# Minibinder variants against gamma-glutamylcyclotransferase

This site on a gamma-glutamylcyclotransferase from Pseudomonadota posed a problem of mixed chemistry. Much of it lay in loops, where arginines and acidic side chains sat close to glycines, prolines and a few hydrophobic residues, and a binder had to accommodate them all at once.

Target sequence: MLCFSYGSNMSQRRVQARVPSARFVAVAELPAHRLCFHKSAGDGSAKCDAEETGNPDDRVIGVVYEIADAEKPDLDRHEALGFGYDEKQVTLRTGKGKLQAGMYYATRINKALKPFHWYKDHVLIGARENGLPAEYIAQIEAVEAIDDPRPERHGRELSVYSDSQATR

Starting design: GNSNLTPAERRHTRHIIRILEVELRELQAAMRETKREYRENPGDRGLRAFLRRKMRPIRRFEQEVLDELRELRSYL

Backbone model:
Amino acid sequence: MLCFSYGSNMSQRRVQARVPSARFVAVAELPAHRLCFHKSAGDGSAKCDAEETGNPDDRVIGVVYEIADAEKPDLDRHEALGFGYDEKQVTLRTGKGKLQAGMYYATRINKALKPFHWYKDHVLIGARENGLPAEYIAQIEAVEAIDDPRPERHGRELSVYSDSQATR
Amino acid sequence: GNSNLTPAERRHTRHIIRILEVELRELQAAMRETKREYRENPGDRGLRAFLRRKMRPIRRFEQEVLDELRELRSYL
Repeated sequence: MLCFSYGSNMSQRRVQARVPSARFVAVAELPAHRLCFHKSAGDGSAKCDAEETGNPDDRVIGVVYEIADAEKPDLDRHEALGFGYDEKQVTLRTGKGKLQAGMYYATRINKALKPFHWYKDHVLIGARENGLPAEYIAQIEAVEAIDDPRPERHGRELSVYSDSQATR
Repeated sequence: GNSNLTPAERRHTRHIIRILEVELRELQAAMRETKREYRENPGDRGLRAFLRRKMRPIRRFEQEVLDELRELRSYL
């Protein structure tokens, strides 16, 4: 099945650590949506949402992965562990035409929250790895982030990108 | 706790704790409402199955918030 990743699972290294069958299909655009960091997480921070705006000038850019159907419950567990994400089917634009894919969207929203720095780093690393447009990356870079009050979690989250983590 | 946090770090930790306390109250209210709806509909097998499925992620998220609160409170 096809899944559209627009947040912290855009990096192949991160998504494959959770869902080993994940295979890159395309960079894709979702029209009439805006990338927001306003989904409540269980740690006092915000995570990504693709907010439906209906405005044709708005878009979310992300990565389509194909995953084995048997691994969808594992992805659901990682994305939907909490009360706060649901899923829908969307039509995406790619360089080779349209694709249908599933995506997660936020149902627990708090616009006062900010992402932790390590979460924003996951999104930026994935965006850069997949060659998303420079102006789109700049918009993500401009998002205010906050320190994680747990001192070890920043390093642990980003360890997937170190050479010592290449075999995970 | 016995942590040597700076005043700024202590304020930031308390700010995150307050956010999590609001979240916890909301989750506890959602669980109470779900349990009440389950109790009030003893003959509706479909609704009761749905409500049981709904309770599982609420309990998981509640436990994650409680664990985070326990950790952060220990820094103060």

The binder had 76 residues and met the target with two helices. All structures and binding outcomes described here were computed, not measured. Each variant made one swap in the parent, meaning the best design up to that point, and was compared with it.

1. I16T put a smaller, more polar side chain in the binder's first helix, where isoleucine had rested against target P149. The variant ranked about level with the parent and was not kept. Threonine still touched P149, while binder H12 shifted its packing from target I146 to P149. The proline contact apparently did not need a full isoleucine.

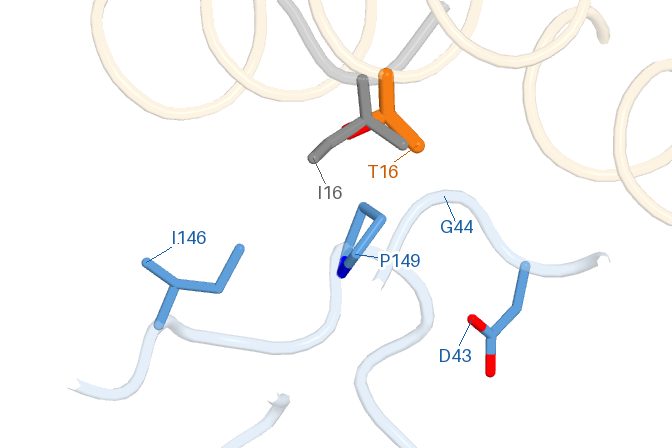
I16T beside target I146 and P149, with the old side chain in gray, the new one in orange and target residues in blue. Here and below, any dashes link polar atoms that lie close in one sampled model; the text follows the consensus of the predictions, so the two can differ.

2. V65R replaced a valine in the second helix that lay against target G42. By the model, this variant was far less likely to bind, and valine stayed. No reliable bound arrangement emerged. Glycine has no side chain and lets a partner approach its backbone closely, so there was probably too little room for a long, charged arginine.

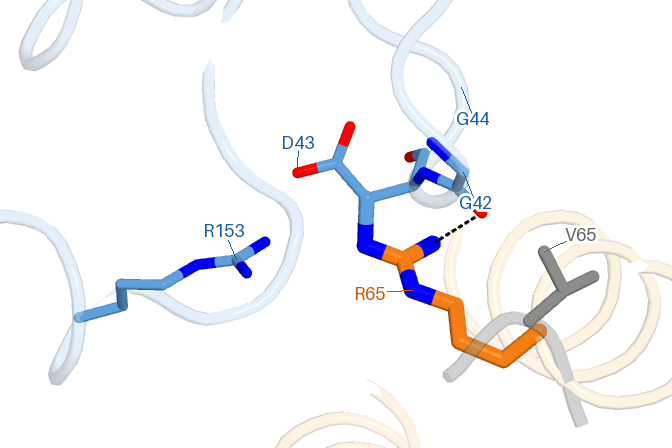
V65R with target G42, D43, G44 and R153.

3. E23N exchanged a first-helix glutamate, which had leaned on target R108 and formed a salt bridge with it, for a shorter, neutral amide. The variant ranked better and became the parent. Asparagine only grazed target S40, A41 and R108, so the contacts did not explain the gain. One possibility is that the salt bridge had not repaid the cost of drawing water away from the glutamate.

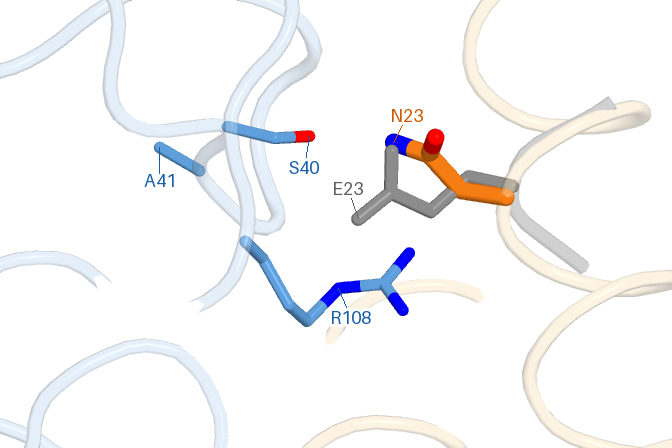
E23N with target S40, A41 and R108.

4. I16F brought an aromatic ring to the position where isoleucine met target P149. The ranking hardly moved, and the parent was retained. Phenylalanine reached target G44, F116 and I146 as well as P149. Binder H12 also gained contact with P149, but binder L20 lost its contact with G44, which may have offset the additions.

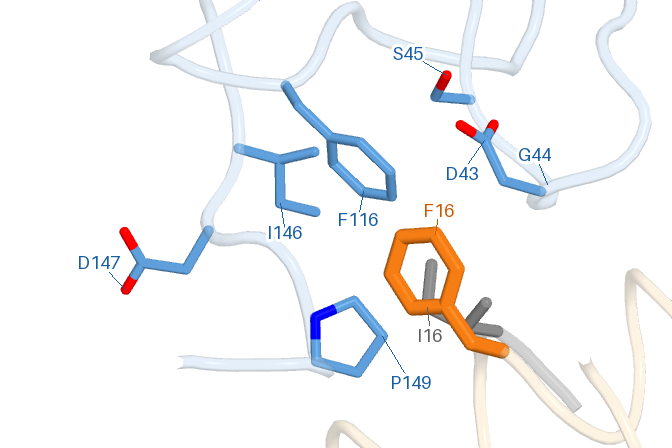
I16F among target G44, F116, I146 and P149.

5. E68R reversed a charge in the second helix. The glutamate had touched target D43 and formed salt bridges with target R150 and R153, while lying near the negative charge of target D148. The variant ranked far worse and was dropped. The model could not place it on the target with confidence, plausibly because a long, positive side chain crowded and repelled the two arginines.

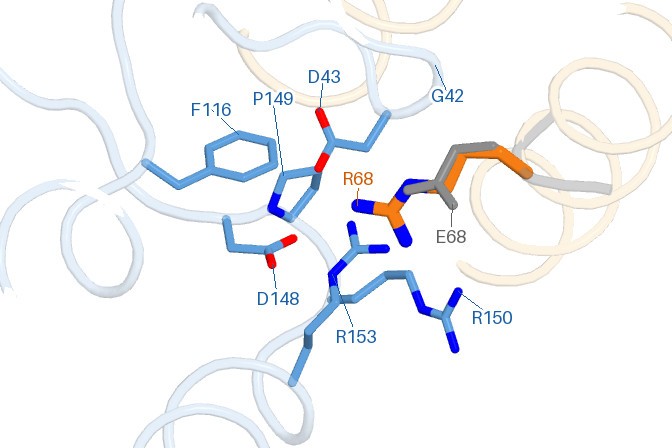
E68R laid onto the parent's pose, with target D43, D148, R150 and R153.

6. F61Y added a hydroxyl to a second-helix ring that sat against target A41, G42 and F83. Binding was about as likely as before, by the model, so phenylalanine remained. Tyrosine preserved those contacts and made hydrogen bonds to the backbone of target S40 and G42. These bonds may have done little more than replace ones made with water.

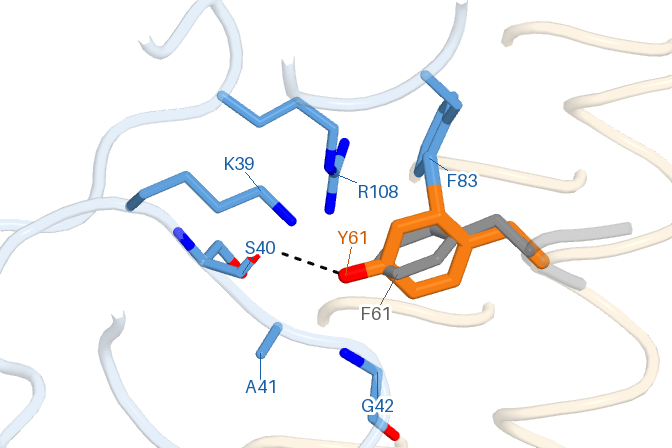
F61Y with target S40, A41, G42 and F83.

7. E68N removed the charge of the glutamate that bridged target R150 and R153 beside target D43 and D148. The model rated this variant more likely to bind, and it became the parent, carrying E23N with it. Asparagine hydrogen-bonded to both arginines and to the backbone of target G42, and still touched D43. Binder N23 also gained hydrogen bonds to target S40, R108 and the backbone of A41. A short, neutral amide probably suited this mixed-charge patch because it could engage the arginines without repelling the aspartates.

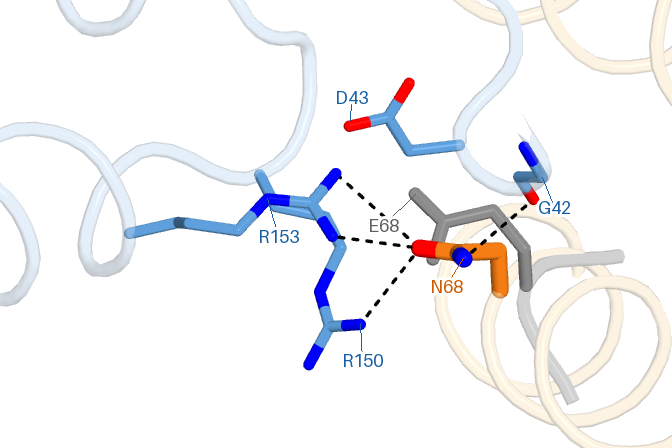
E68N with target G42, D43, R150 and R153.

8. L20A cut a first-helix leucine, which had covered target D43 and G44, down to a methyl side chain. Binding became far less likely, by the model, and the swap was rejected. The prediction gave no dependable complex. Leucine's bulk was probably needed to fill the space between the helix and this loop.

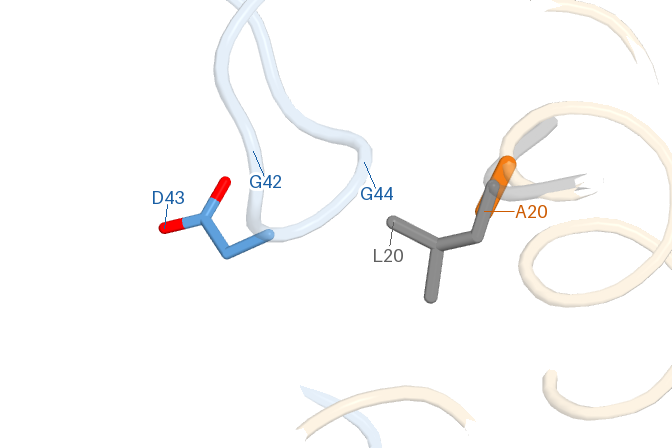
L20A laid onto the parent's pose, with target G42, D43 and G44.

9. R60A shortened a second-helix arginine that had lain against target R77. The variant ranked much like the parent and was set aside. Alanine had no consistent contact with the target, which suggested that the meeting of the two arginines had contributed little overall.

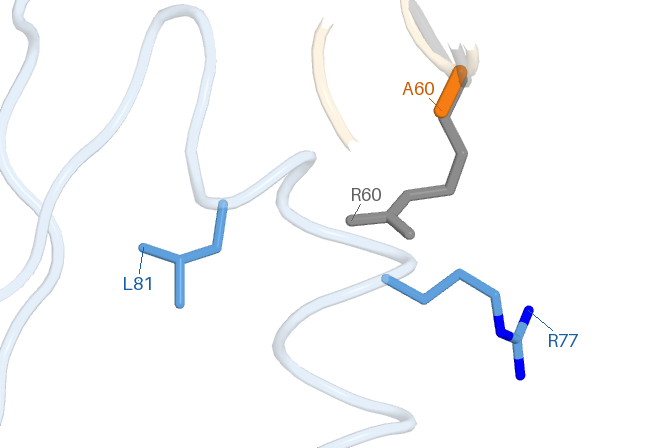
R60A with target R77 and L81.

10. Y75E placed an acid near the end of the second helix, where tyrosine had rested on target R150 and P151. There was no appreciable change in rank, and tyrosine stayed. Glutamate found no lasting partner despite the nearby arginine, and binder E71 was no longer close to the like charge of target E152. The lost packing was either minor or balanced by that relief.

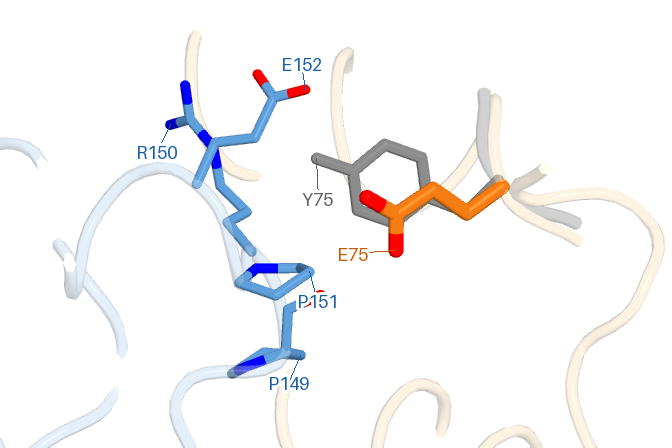
Y75E with target R150, P151 and E152.

11. A30L enlarged a first-helix alanine that touched target F83. By the model, the variant was about as likely to bind as the parent, which was retained. Leucine met the same ring and found no new partner. Binder N23 lost its hydrogen bonds to target S40 and A41, and binder F61 lost contact with target R108, so any benefit of the extra bulk may have been cancelled nearby.

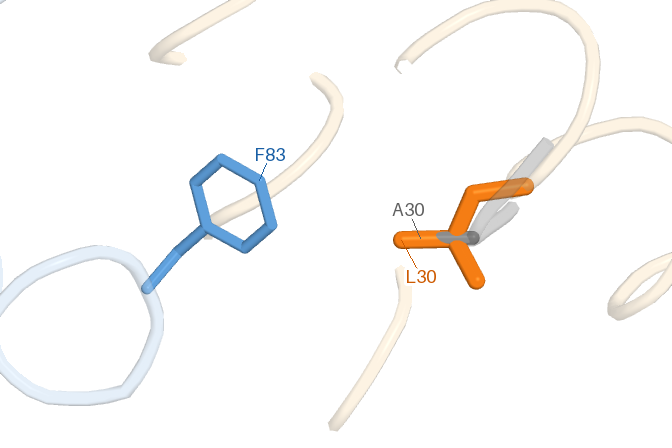
A30L beside target F83.

12. E71T replaced a second-helix glutamate that lay against target R150 and near the negative charge of target E152. The ranking was essentially unchanged, and the swap was not carried forward. Threonine kept the R150 contact without the like-charge pairing, while binder Y75 lost touch with target P151. Repulsion at this spot seemed to cost little.

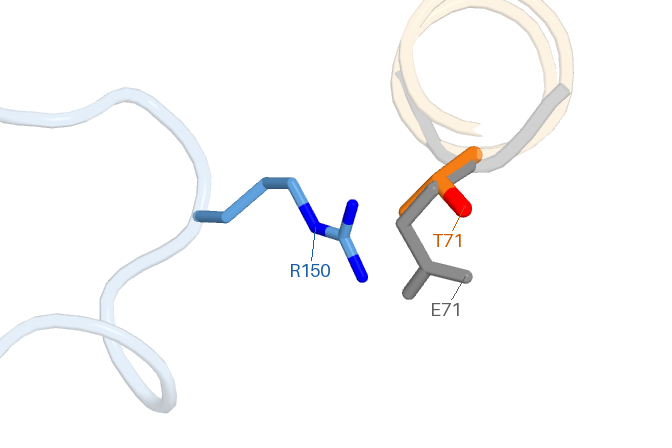
E71T beside target R150.

13. F61D put a small acid in place of the ring that contacted target A41, G42, F83 and R108. The variant ranked about the same, leaving the parent in place. Aspartate only brushed F83. Binder N23 lost its hydrogen bond to R108, and binder R60 and Y75 parted from target R77 and P151, respectively. The contacts did not explain why these losses were tolerated.

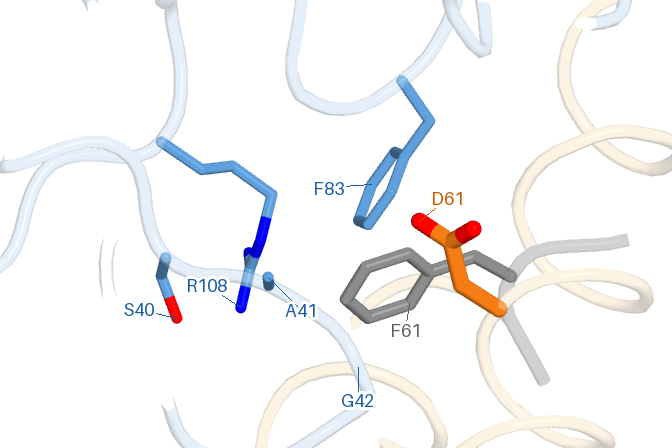
F61D with target A41, G42, F83 and R108.

14. P57T exchanged a second-helix proline that sat against target G82. The modelled likelihood of binding held roughly steady, and proline was kept. Threonine instead touched target A80 and hydrogen-bonded to the backbone of target L81, apparently an even trade along the same stretch of chain.

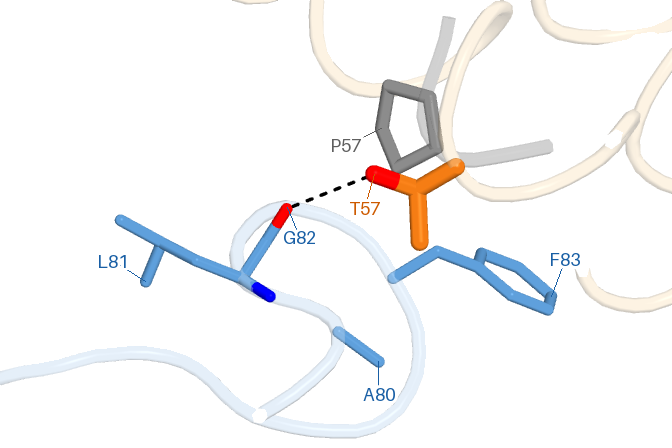
P57T with target A80, L81, G82 and F83.

15. L27T introduced a smaller, hydroxyl-bearing side chain in the first helix, where leucine had pressed against target F83. This variant ranked better and took over as the parent. Threonine touched the same ring, so the contacts offered no clear explanation. A more compact side chain may have fitted beside F83 more easily.

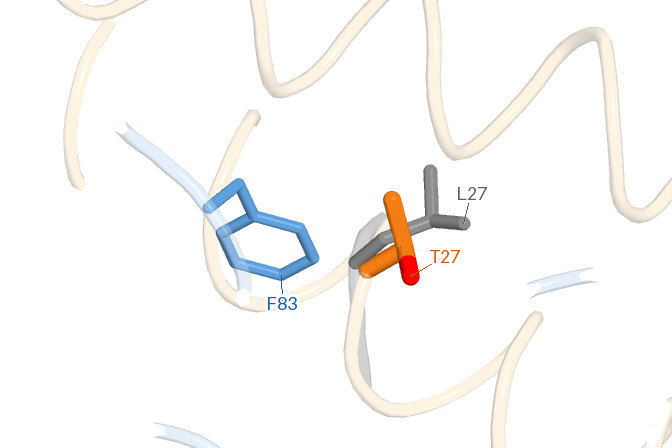
L27T beside target F83.

16. I58V trimmed one carbon from a second-helix isoleucine that also met target F83. The variant and the parent ranked about equally, and isoleucine stayed. Valine still reached the ring, suggesting that the extra carbon mattered little.

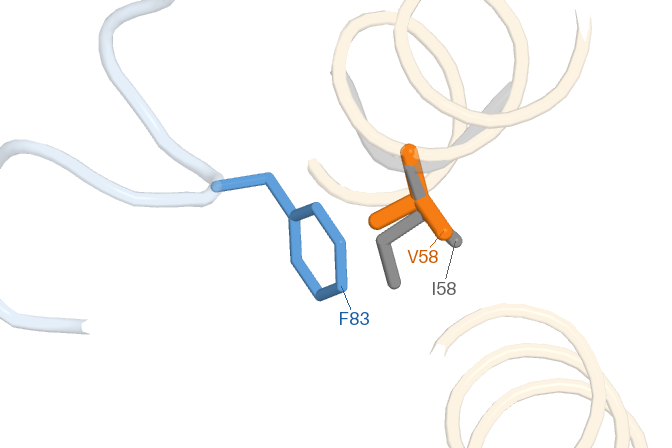
I58V beside target F83.

The best design overall was variant 15, which combined E23N, E68N and L27T. It ranked far better than the starting design, and its interface was predicted with confidence.

Final design: GNSNLTPAERRHTRHIIRILEVNLRETQAAMRETKREYRENPGDRGLRAFLRRKMRPIRRFEQEVLDNLRELRSYL

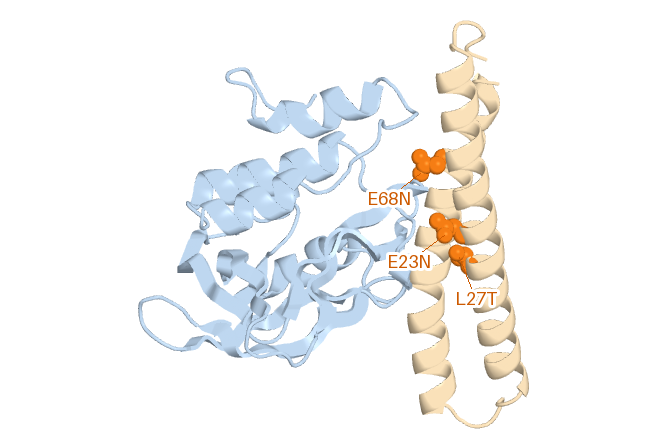
The whole final complex, with the target in pale blue, the binder in pale orange and the side chains that differ from the start as orange spheres.

Against this target, the predictions favored close hydrophobic packing on the loop from G42 to G44, supplied by binder L20 and V65. They also favored short, neutral amides over glutamates at two polar positions: binder N23, facing target S40, A41 and R108, and binder N68, facing target G42, D43, R150 and R153. Beside target F83, threonine was preferred to leucine at binder position 27.

Binder positions 16, 30, 57, 58, 60, 61, 71 and 75 tolerated the swaps tried, and added contacts alone did not ensure a better rank. Other contacts, including the salt bridge from binder E26 to target R108 and the hydrogen bond from binder H12 to the backbone of target D147, went untested. The changes to avoid, by the model, were shrinking L20 to alanine and placing arginine at position 65, against the glycine, or at position 68, beside the target's own arginines.